Student: The target is a DUF1214 domain-containing protein from Rhodococcus.

Target sequence: MKSTMSGLGQAYLGAYLDADGNWLDGGRAYTLHVPAGVPAKLFWSATVYDVDTRCLVDNEQGRGDRGSRDTDLVVGDDGSVDLYFGPTAPPSRESNWVQTIPDRHWFCYFRLYGPLEPYFDRSWKLGDITGL

Starting binder: MREFEVDNFREFVELEKKLIKEAKKKGIKWLQIEPYGDEDFIDSDNPIDQPDGDAKVFIDFIDN

This is the structural model for those sequences.
């Protein structure tokens, strides 16, 4: 069942677990592969929250998100984006990284603003967040 | 897609926690969450300021 019309409203994909089914650990490094052609009419973002406070992660970067509106995002040759999460900057990918906090658990909302038909029919999908 | 009504942000958080535990048992890592209309309390970058009041949300498990 759809809650909204194609191209209108918002949709969230929420993850609390990595590919192995473990809670996302702020002291560990992870990656999320975002396939090309994210079906968002307006924009998409991956936003990181602290599990206990449910506020944006309180990191040194002063931001909890990376998304399609970031002009410094490194984009793959096929249009895909690899995002990184962890306590330290990944080599050559600081622009694709949201810093997480050791000894804290986090969760991610991947947000589609104006979700389009490939979101609803699931022809476009996210894979799991995987540990590095 | 399962439809839920929640009275406030605290109830939404408890619902999500319950569904995440269920998802973990099934090996599912992603929840699909679609608030009815443009409801702020689950869509805010600042959850502390979530509106006080009931809302509809649609939640499903996604096996990516």
């Amino acid at each position: 069942m759809k809650s909204t019309m194609s191209g209108l409203g918002q949709a969230y994909l929420g993850a609390y677990l990595d590919a192995d089914g473990n809670w996302l650990d702020g002291g560990r490094a992870y990656t999320l592969h975002v396939p090309a052609g994210v079906p968002a009419k307006l924009f998409w973002s991956a936003t990181v929250y602290d599990v206990d406070t449910r506020c944006l992660v309180d990191n040194e970067q002063g931001r909890g998100d990376r998304g399609s509106r970031d002009t410094d995002l490194v984009v793959g040759d096929d249009g895909s984006v690899d995002l990184y999460f962890g306590p330290t900057a990944p080599p050559s990918r600081e622009s694709n990284w949201v810093q997480t906090i050791p000894d804290r658990h986090w969760f991610c909302y991947f947000r589609l603003y104006g979700p389009l038909e490939p979101y609803f029919d699931r022809s476009w999908k996210l894979g799991d967040i995987t540990g590095l | 897609m399962r439809e839920f009504e929640v009275d406030n942000f605290r109830e939404f958080v408890e619902l999500e926690k319950k569904l995440i535990k269920e998802a973990k048992k099934k090996g599912i890592k992603w929840l699909q969450i679609e608030p009815y209309g443009d409801e702020d309390f689950i869509d805010s970058d600042n959850p502390i300021d979530q509106p006080d009041g009931d809302a509809k949300v649609f939640i499903d498990f996604i096996d990516n």

Tutor: All the complexes here are modeled, and every binding outcome is a prediction drawn from them, not a measurement.

Student: What happens with D38E, D43T and D45E?

Tutor: Among these binder loop residues, Asp38 has no steady contact, Asp45 grazes target Leu56, and Asp43 hydrogen-bonds to target Tyr12 and forms a salt bridge with Arg111. The ranking is about level, so the starting design remains the parent. Thr43 meets target Tyr49 and Tyr109 and hydrogen-bonds to Arg111, perhaps making up for the lost charge pair.

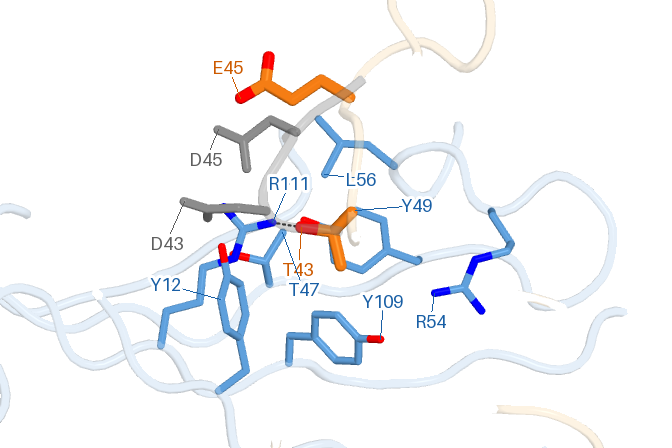
D43T and D45E near target Tyr12, Tyr49, Leu56, Tyr109 and Arg111, with old side chains gray, new ones orange and target residues blue. The close-ups each come from a single predicted structure, whose polar contacts are dashed; the discussion ignores those that don't recur across predictions.

Student: And F9L, D38T and D43M?

Tutor: Besides the two aspartates, this replaces Phe9, which rests on target Arg54 from the binder's first helix. The design ranks lower. Leu9 loses that contact, Thr38 finds none, and Met43 only leans on target Tyr12. An aromatic face may suit the flat, charged end of arginine better than leucine does.

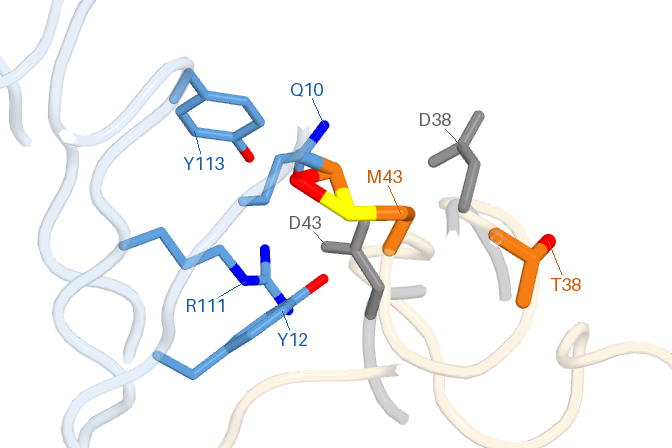
D43M and D38T with target Gln10, Tyr12, Arg111 and Tyr113.

Student: What about E16K, E34M and P35K?

Tutor: Glu16 pairs with target Arg54 and hydrogen-bonds to Tyr16 and Tyr109. In the binder's second strand, Glu34 bonds to target Ser3 and Tyr119, and Pro35 lies against target Tyr12. The predicted effect is negative. Met34 reaches target Ala11, Lys35 hardly touches Tyr12, and Lys16 keeps only the Tyr109 bond. Putting a positive charge where an acid paired with arginine is a plausible cost.

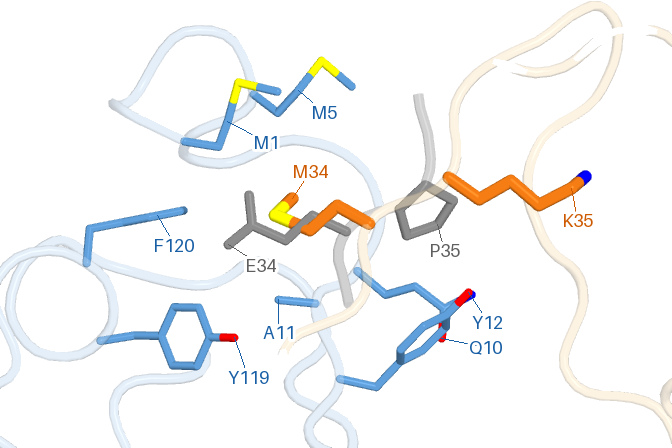
E34M and P35K with target Ala11, Tyr12, Tyr119 and Phe120.

Student: Suppose we make F9E, V13L, D43N and D45E.

Tutor: Phe9 and Val13 both sit against target Arg54, while Asp43 holds target Tyr12 and Arg111 and Asp45 brushes Leu56. This ranks below the parent. Leu13 just reaches Arg54, and the other new residues make no lasting contact. Losing the packing around that arginine may hurt, even with an acid offered at position 9.

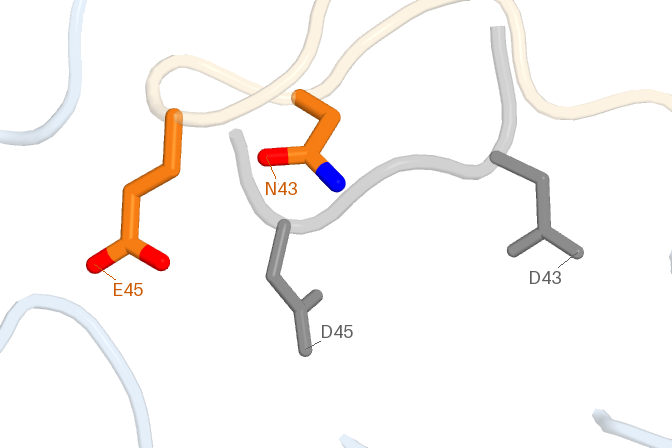
D45E and D43N, with the old binder overlaid on the new pose and no target residue near enough to draw.

Student: How do K24Y, K29S, W30A and N64P fare?

Tutor: Lys24 lies on target Leu17 and Trp23, Lys29 pairs with target Asp128, and Asn64 bonds to the backbone of target Leu126. Trp30 nestles among target Leu13, Gly14, Ala15, Leu32, Phe110, Leu126 and Ile129. The design ranks far lower, and no reliable bound arrangement emerges. Alanine cannot fill a tryptophan's hydrophobic pocket, which makes W30A the leading suspect, though it is not isolated.

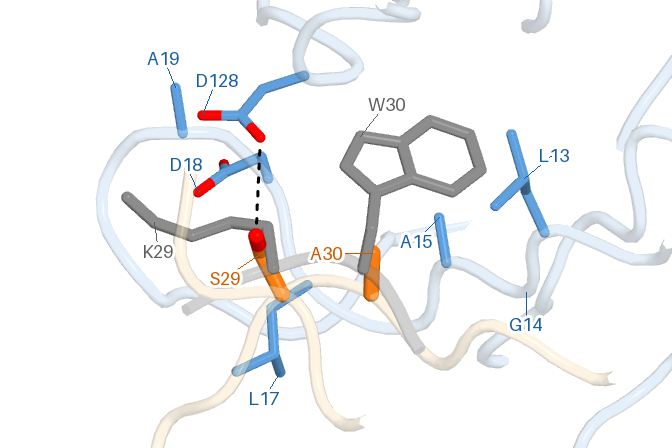
W30A and K29S with target Leu13, Gly14, Ala15, Leu17 and Asp128.

Student: What do K24A, L31F and F61Y do?

Tutor: Lys24 also bonds to the backbone of target Gly21. Leu31 pairs backbone to backbone with target Gly14, and Phe61 skims target Arg122. Their predicted effect is negative. Phe31 keeps the pairing and adds packing on target Tyr16, and Tyr61 changes little, but Ala24 scarcely reaches Leu17. The lysine's long hydrocarbon stem and polar tip may both be missed.

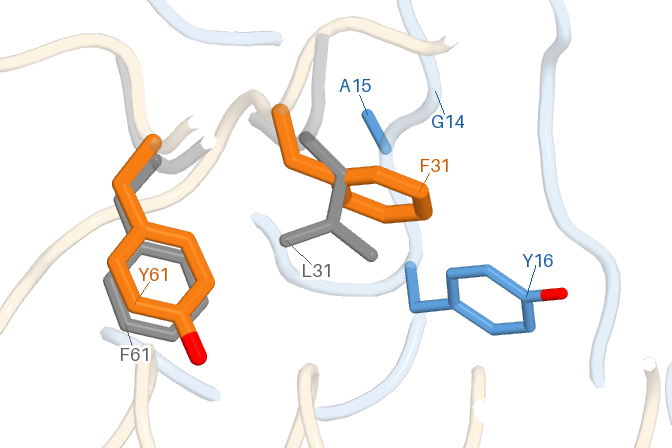
L31F and F61Y with target Gly14, Ala15 and Tyr16.

Student: Take M1H, L31A, S44N and D45M.

Tutor: Binder Met1 has no regular partner, Leu31 pairs with target Gly14, and Ser44 and Asp45 lightly touch target Tyr49 and Leu56. The variant ranks lower. Ala31 retains the backbone bond and Met45 settles on target Tyr12 and Tyr109, but binder Asp43 loses its salt bridge, and Gln32 and Glu34 lose some packing. The new loop contact may come at the expense of the wider fit.

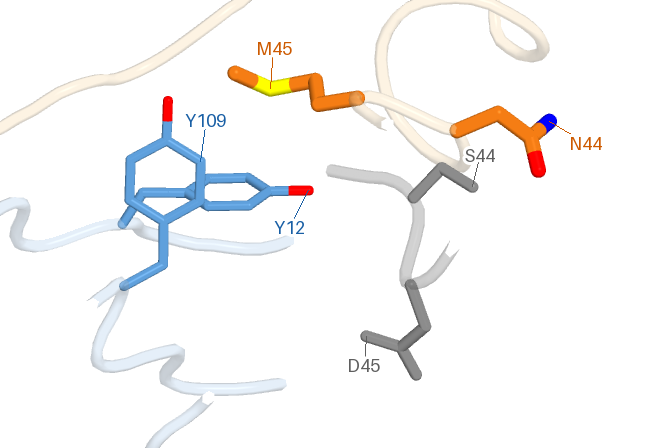
D45M and S44N near target Tyr12 and Tyr109, with the old binder overlaid on the new pose.

Student: What comes of K24S, K29M, E34D and D43F?

Tutor: These residues reach, respectively, target Trp23, Asp128, Tyr119 and Arg111, among others. The predicted effect is strongly negative, and the binder's placement becomes uncertain. Disturbing polar contacts all along the interface may be too much at once, but no single change can be blamed.

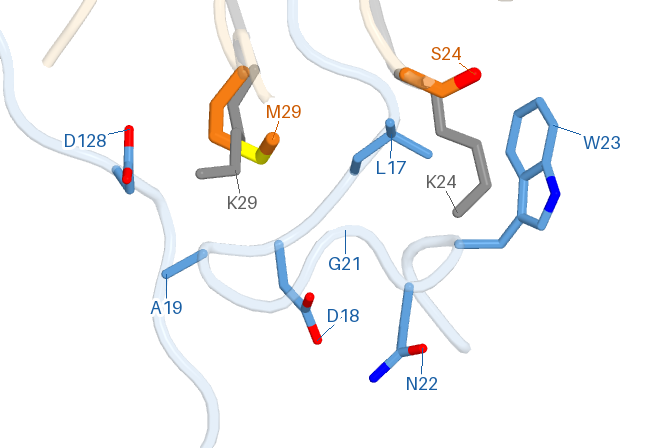
K29M and K24S with target Leu17, Ala19, Gly21, Trp23 and Asp128.

Student: And the pair F12I and Q32F?

Tutor: Binder Phe12 only brushes target Arg54 and Tyr109. Gln32, in the second strand, fits against target Leu13 and hydrogen-bonds to Tyr119 and Arg122. The pair ranks much lower, with no dependable pose to inspect. Phenylalanine cannot supply glutamine's hydrogen bonds and may crowd the site, while F12I could disturb the binder's own packing.

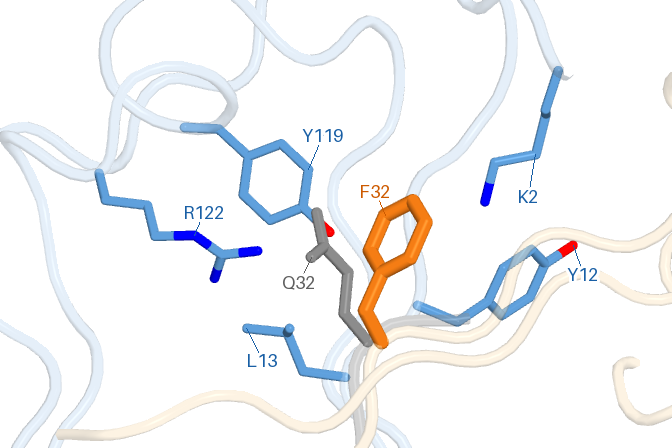
Q32F with target Tyr12, Leu13, Tyr119 and Arg122.

Student: How about K21L, P35I, D38Y and D63N?

Tutor: Only Pro35 has a steady contact, with target Tyr12. The predicted effect is roughly neutral, and the parent stays. Leu21 gains packing on target Trp23, while Ile35 loses the Tyr12 contact and Tyr38 and Asn63 add none. The gain and loss may cancel.

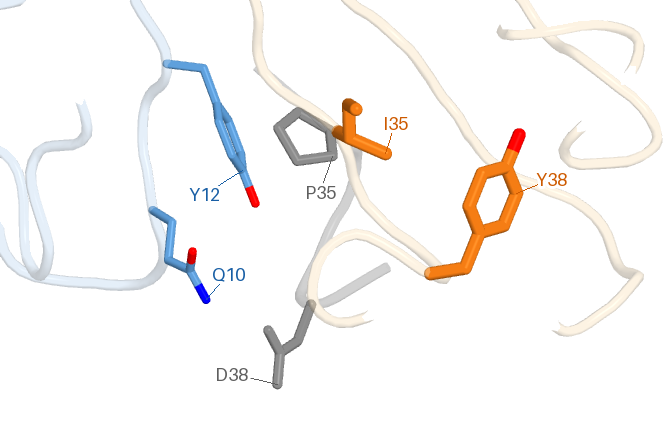
P35I and D38Y with target Gln10 and Tyr12.

Student: What follows from E3A and Q32L?

Tutor: Glu3 has just a glancing contact with target Met1, whereas Gln32 engages target Leu13, Tyr119 and Arg122. This design ranks lower. Ala3 makes no steady contact, and Leu32 keeps the Leu13 packing without the hydrogen bonds. Together with the phenylalanine result, that suggests position 32 needs a polar tip.

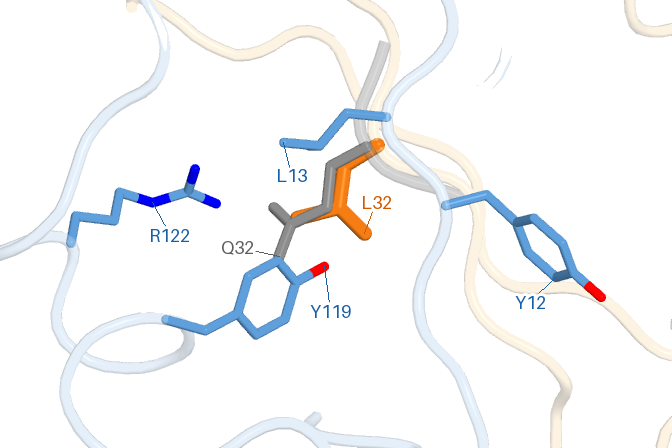
Q32L with target Tyr12, Leu13, Tyr119 and Arg122.

Student: Consider V13E, P35Q and N64I.

Tutor: Val13 touches target Arg54, Pro35 target Tyr12, and Asn64 the backbone of target Leu126. The predicted effect is negative, even though Glu13 forms a salt bridge with Arg54. Gln35 merely grazes target Gln10, Ile64 swaps a hydrogen bond for packing, and binder Lys29 and Trp30 lose contacts with target Ala19 and Phe110. An added charge pair apparently does not offset the rest.

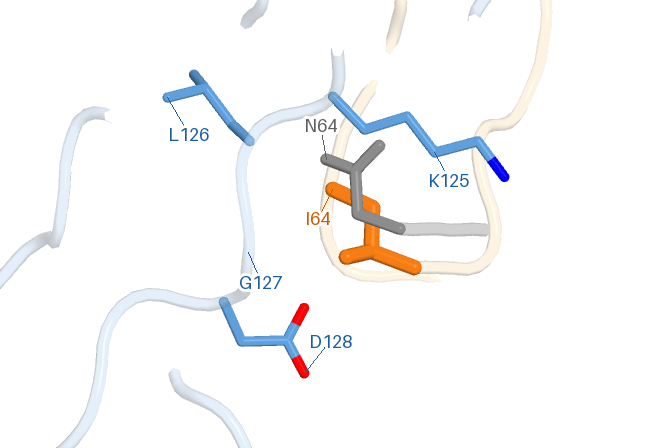
N64I with target Lys125, Leu126, Gly127 and Asp128.

Student: What if the changes are D43N and N64E?

Tutor: Asp43 bonds to target Tyr12 and Arg111, and Asn64 to target Leu126. The ranking hardly moves, so neither is kept. Asn43 hydrogen-bonds to target Gln10 and Tyr12, and Glu64 has no steady partner. Neither the salt bridge nor the terminal hydrogen bond seems essential.

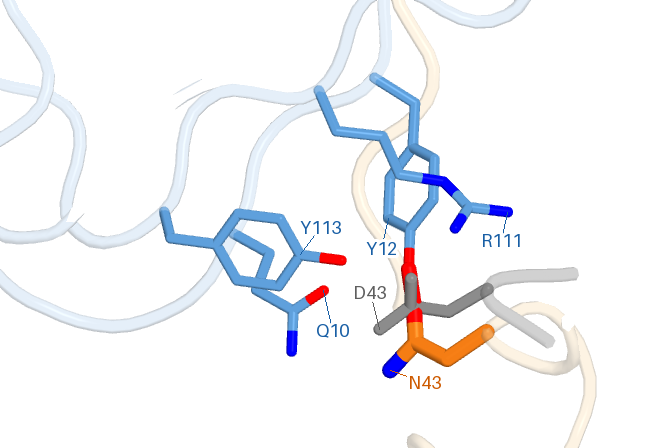
D43N with target Gln10, Tyr12, Arg111 and Tyr113.

Student: Where do Y36E and N46P leave us?

Tutor: Neither Tyr36, in the second strand, nor Asn46, in the following loop, is in steady contact with the target. The design ranks higher and becomes the parent. Glu36 still has no partner and Pro46 only skims target Cys55, but binder Asp43 now packs on target Tyr109 and Asp45 on Cys55. Proline restricts the backbone and may steady the loop, though the two changes are not separated.

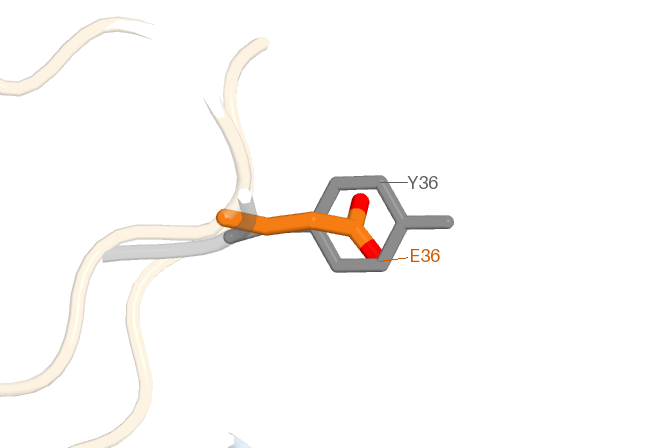
Y36E, with no target residue near enough to draw.

Student: On that parent, what do F9Y, E34F and D43P do?

Tutor: Phe9 rests on target Arg54, Glu34 bonds to target Ser3 and Tyr119, and Asp43 contacts target Tyr12, Tyr49, Tyr109 and Arg111. The predicted effect is positive, and all three carry forward. Tyr9 hydrogen-bonds to Arg54, Phe34 lies against target Ala11 and Phe120, and Pro43 against target Tyr49, Arg54, Phe107 and Tyr109. Rings may suit these aromatic patches better than acids do, but the credit belongs to the set.

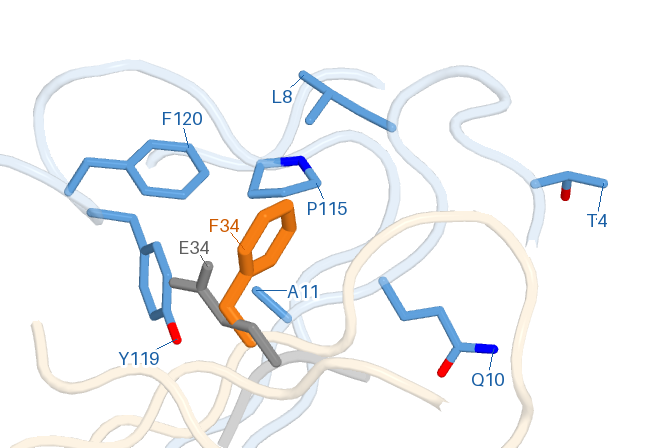
E34F with target Leu8, Gln10, Ala11, Tyr119 and Phe120.

Student: What about I42L, P47Q, D54N and I62V?

Tutor: Ile42 contacts target Tyr12 and Arg111, Ile62 target Leu13 and Arg122, and Pro47 grazes target Thr53. Asp54 has no steady partner. The design ranks about even with the parent, which stays. Leu42 reaches target Tyr109 and Gln47 target Cys55, while the shorter Val62 loosens its contacts and binder Pro43 loses some packing. It looks like an even trade.

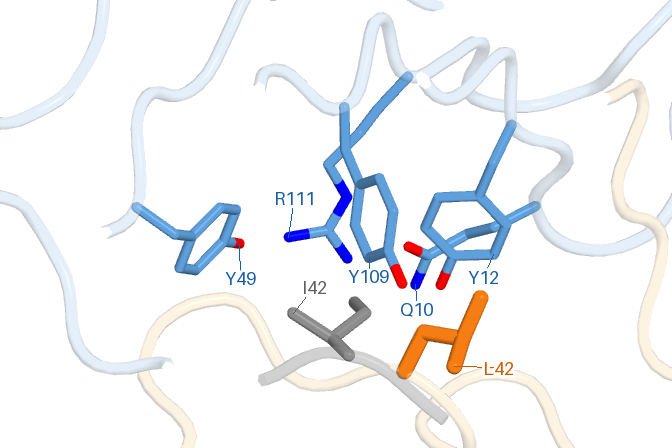
I42L with target Tyr12, Tyr49, Tyr109 and Arg111.

Student: And K21L, P35I, I48G and Q50G?

Tutor: Pro35 lies on target Tyr12, and the others have no steady contact. This ranks higher and is the new parent. Leu21 packs on target Trp23, and Ile35 pairs backbone to backbone with target Gln10. Unlike proline, isoleucine has a backbone NH to donate, which may extend the strand pairing. Yet K21L and P35I were part of a neutral step earlier, so the newer parent or the glycines, which make no steady contact, may matter too.

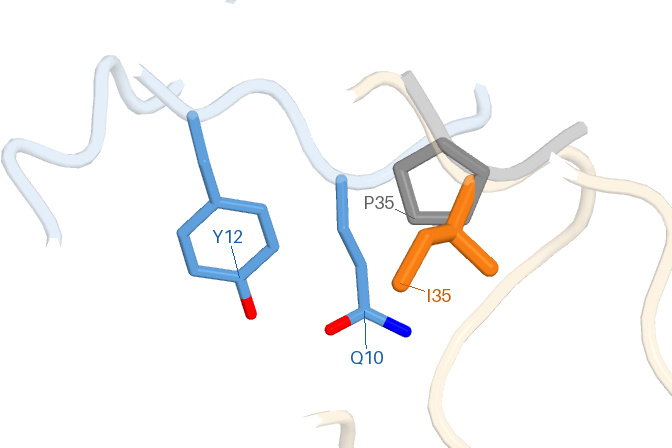
P35I with target Gln10 and Tyr12.

Student: What is the effect of R2Q and K29T?

Tutor: Arg2 has no steady contact, while Lys29 bonds to the backbone of target Ala19 and pairs with Asp128. The ranking is essentially unchanged, and the parent is retained. Thr29 touches target Leu17 and hydrogen-bonds to Asp128, so a neutral polar side chain seems able to stand in for the charge.

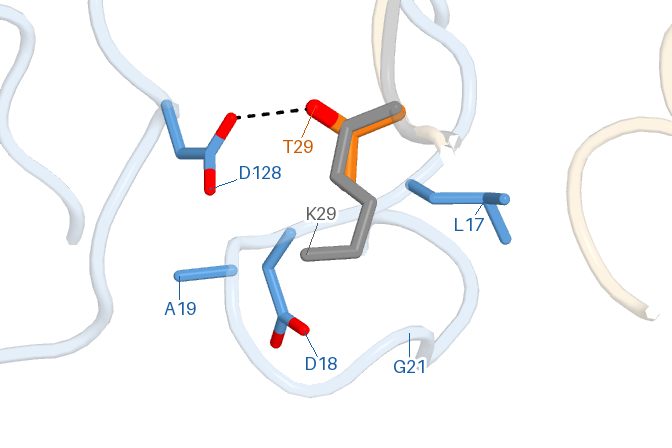
K29T with target Leu17, Ala19 and Asp128.

Student: Which design is best overall?

Tutor: The one combining Y36E and N46P, then F9Y, E34F and D43P, then K21L, P35I, I48G and Q50G. It ranks far higher than the start, with a confidently predicted interface.

Final binder: MREFEVDNYREFVELEKKLILEAKKKGIKWLQIFIEGDEDFIPSDPPGDGPDGDAKVFIDFIDN

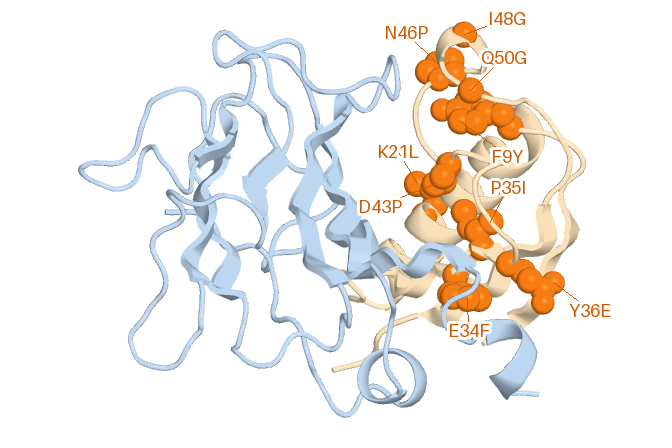
The whole final complex, with the target pale blue, the binder pale orange and side chains that differ from the start as orange spheres.

Student: So what does this target want from a binder?

Tutor: The predictions favor a strand whose backbone, at binder positions 31, 33 and 35, pairs with target Gly14, Tyr12 and Gln10. Along it, they favor Trp30 in the hydrophobic pocket, a polar Gln32 reaching target Tyr119 and Arg122, and Phe34 against target Ala11 and Phe120.

On the helix, they favor an aromatic residue at 9, Val13 and an acid at 16 around target Arg54, with Ile20, Leu21 and the long Lys24 covering target Trp23. In the loop, prolines at 43 and 46 fit the best design, and position 29 takes either lysine or threonine beside target Asp128.

The predictions argue against shrinking Trp30 or Lys24, making position 32 hydrophobic, reversing the charge at 16 or removing the ring at 9. Since every step combines changes, each of these single-position preferences remains an inference.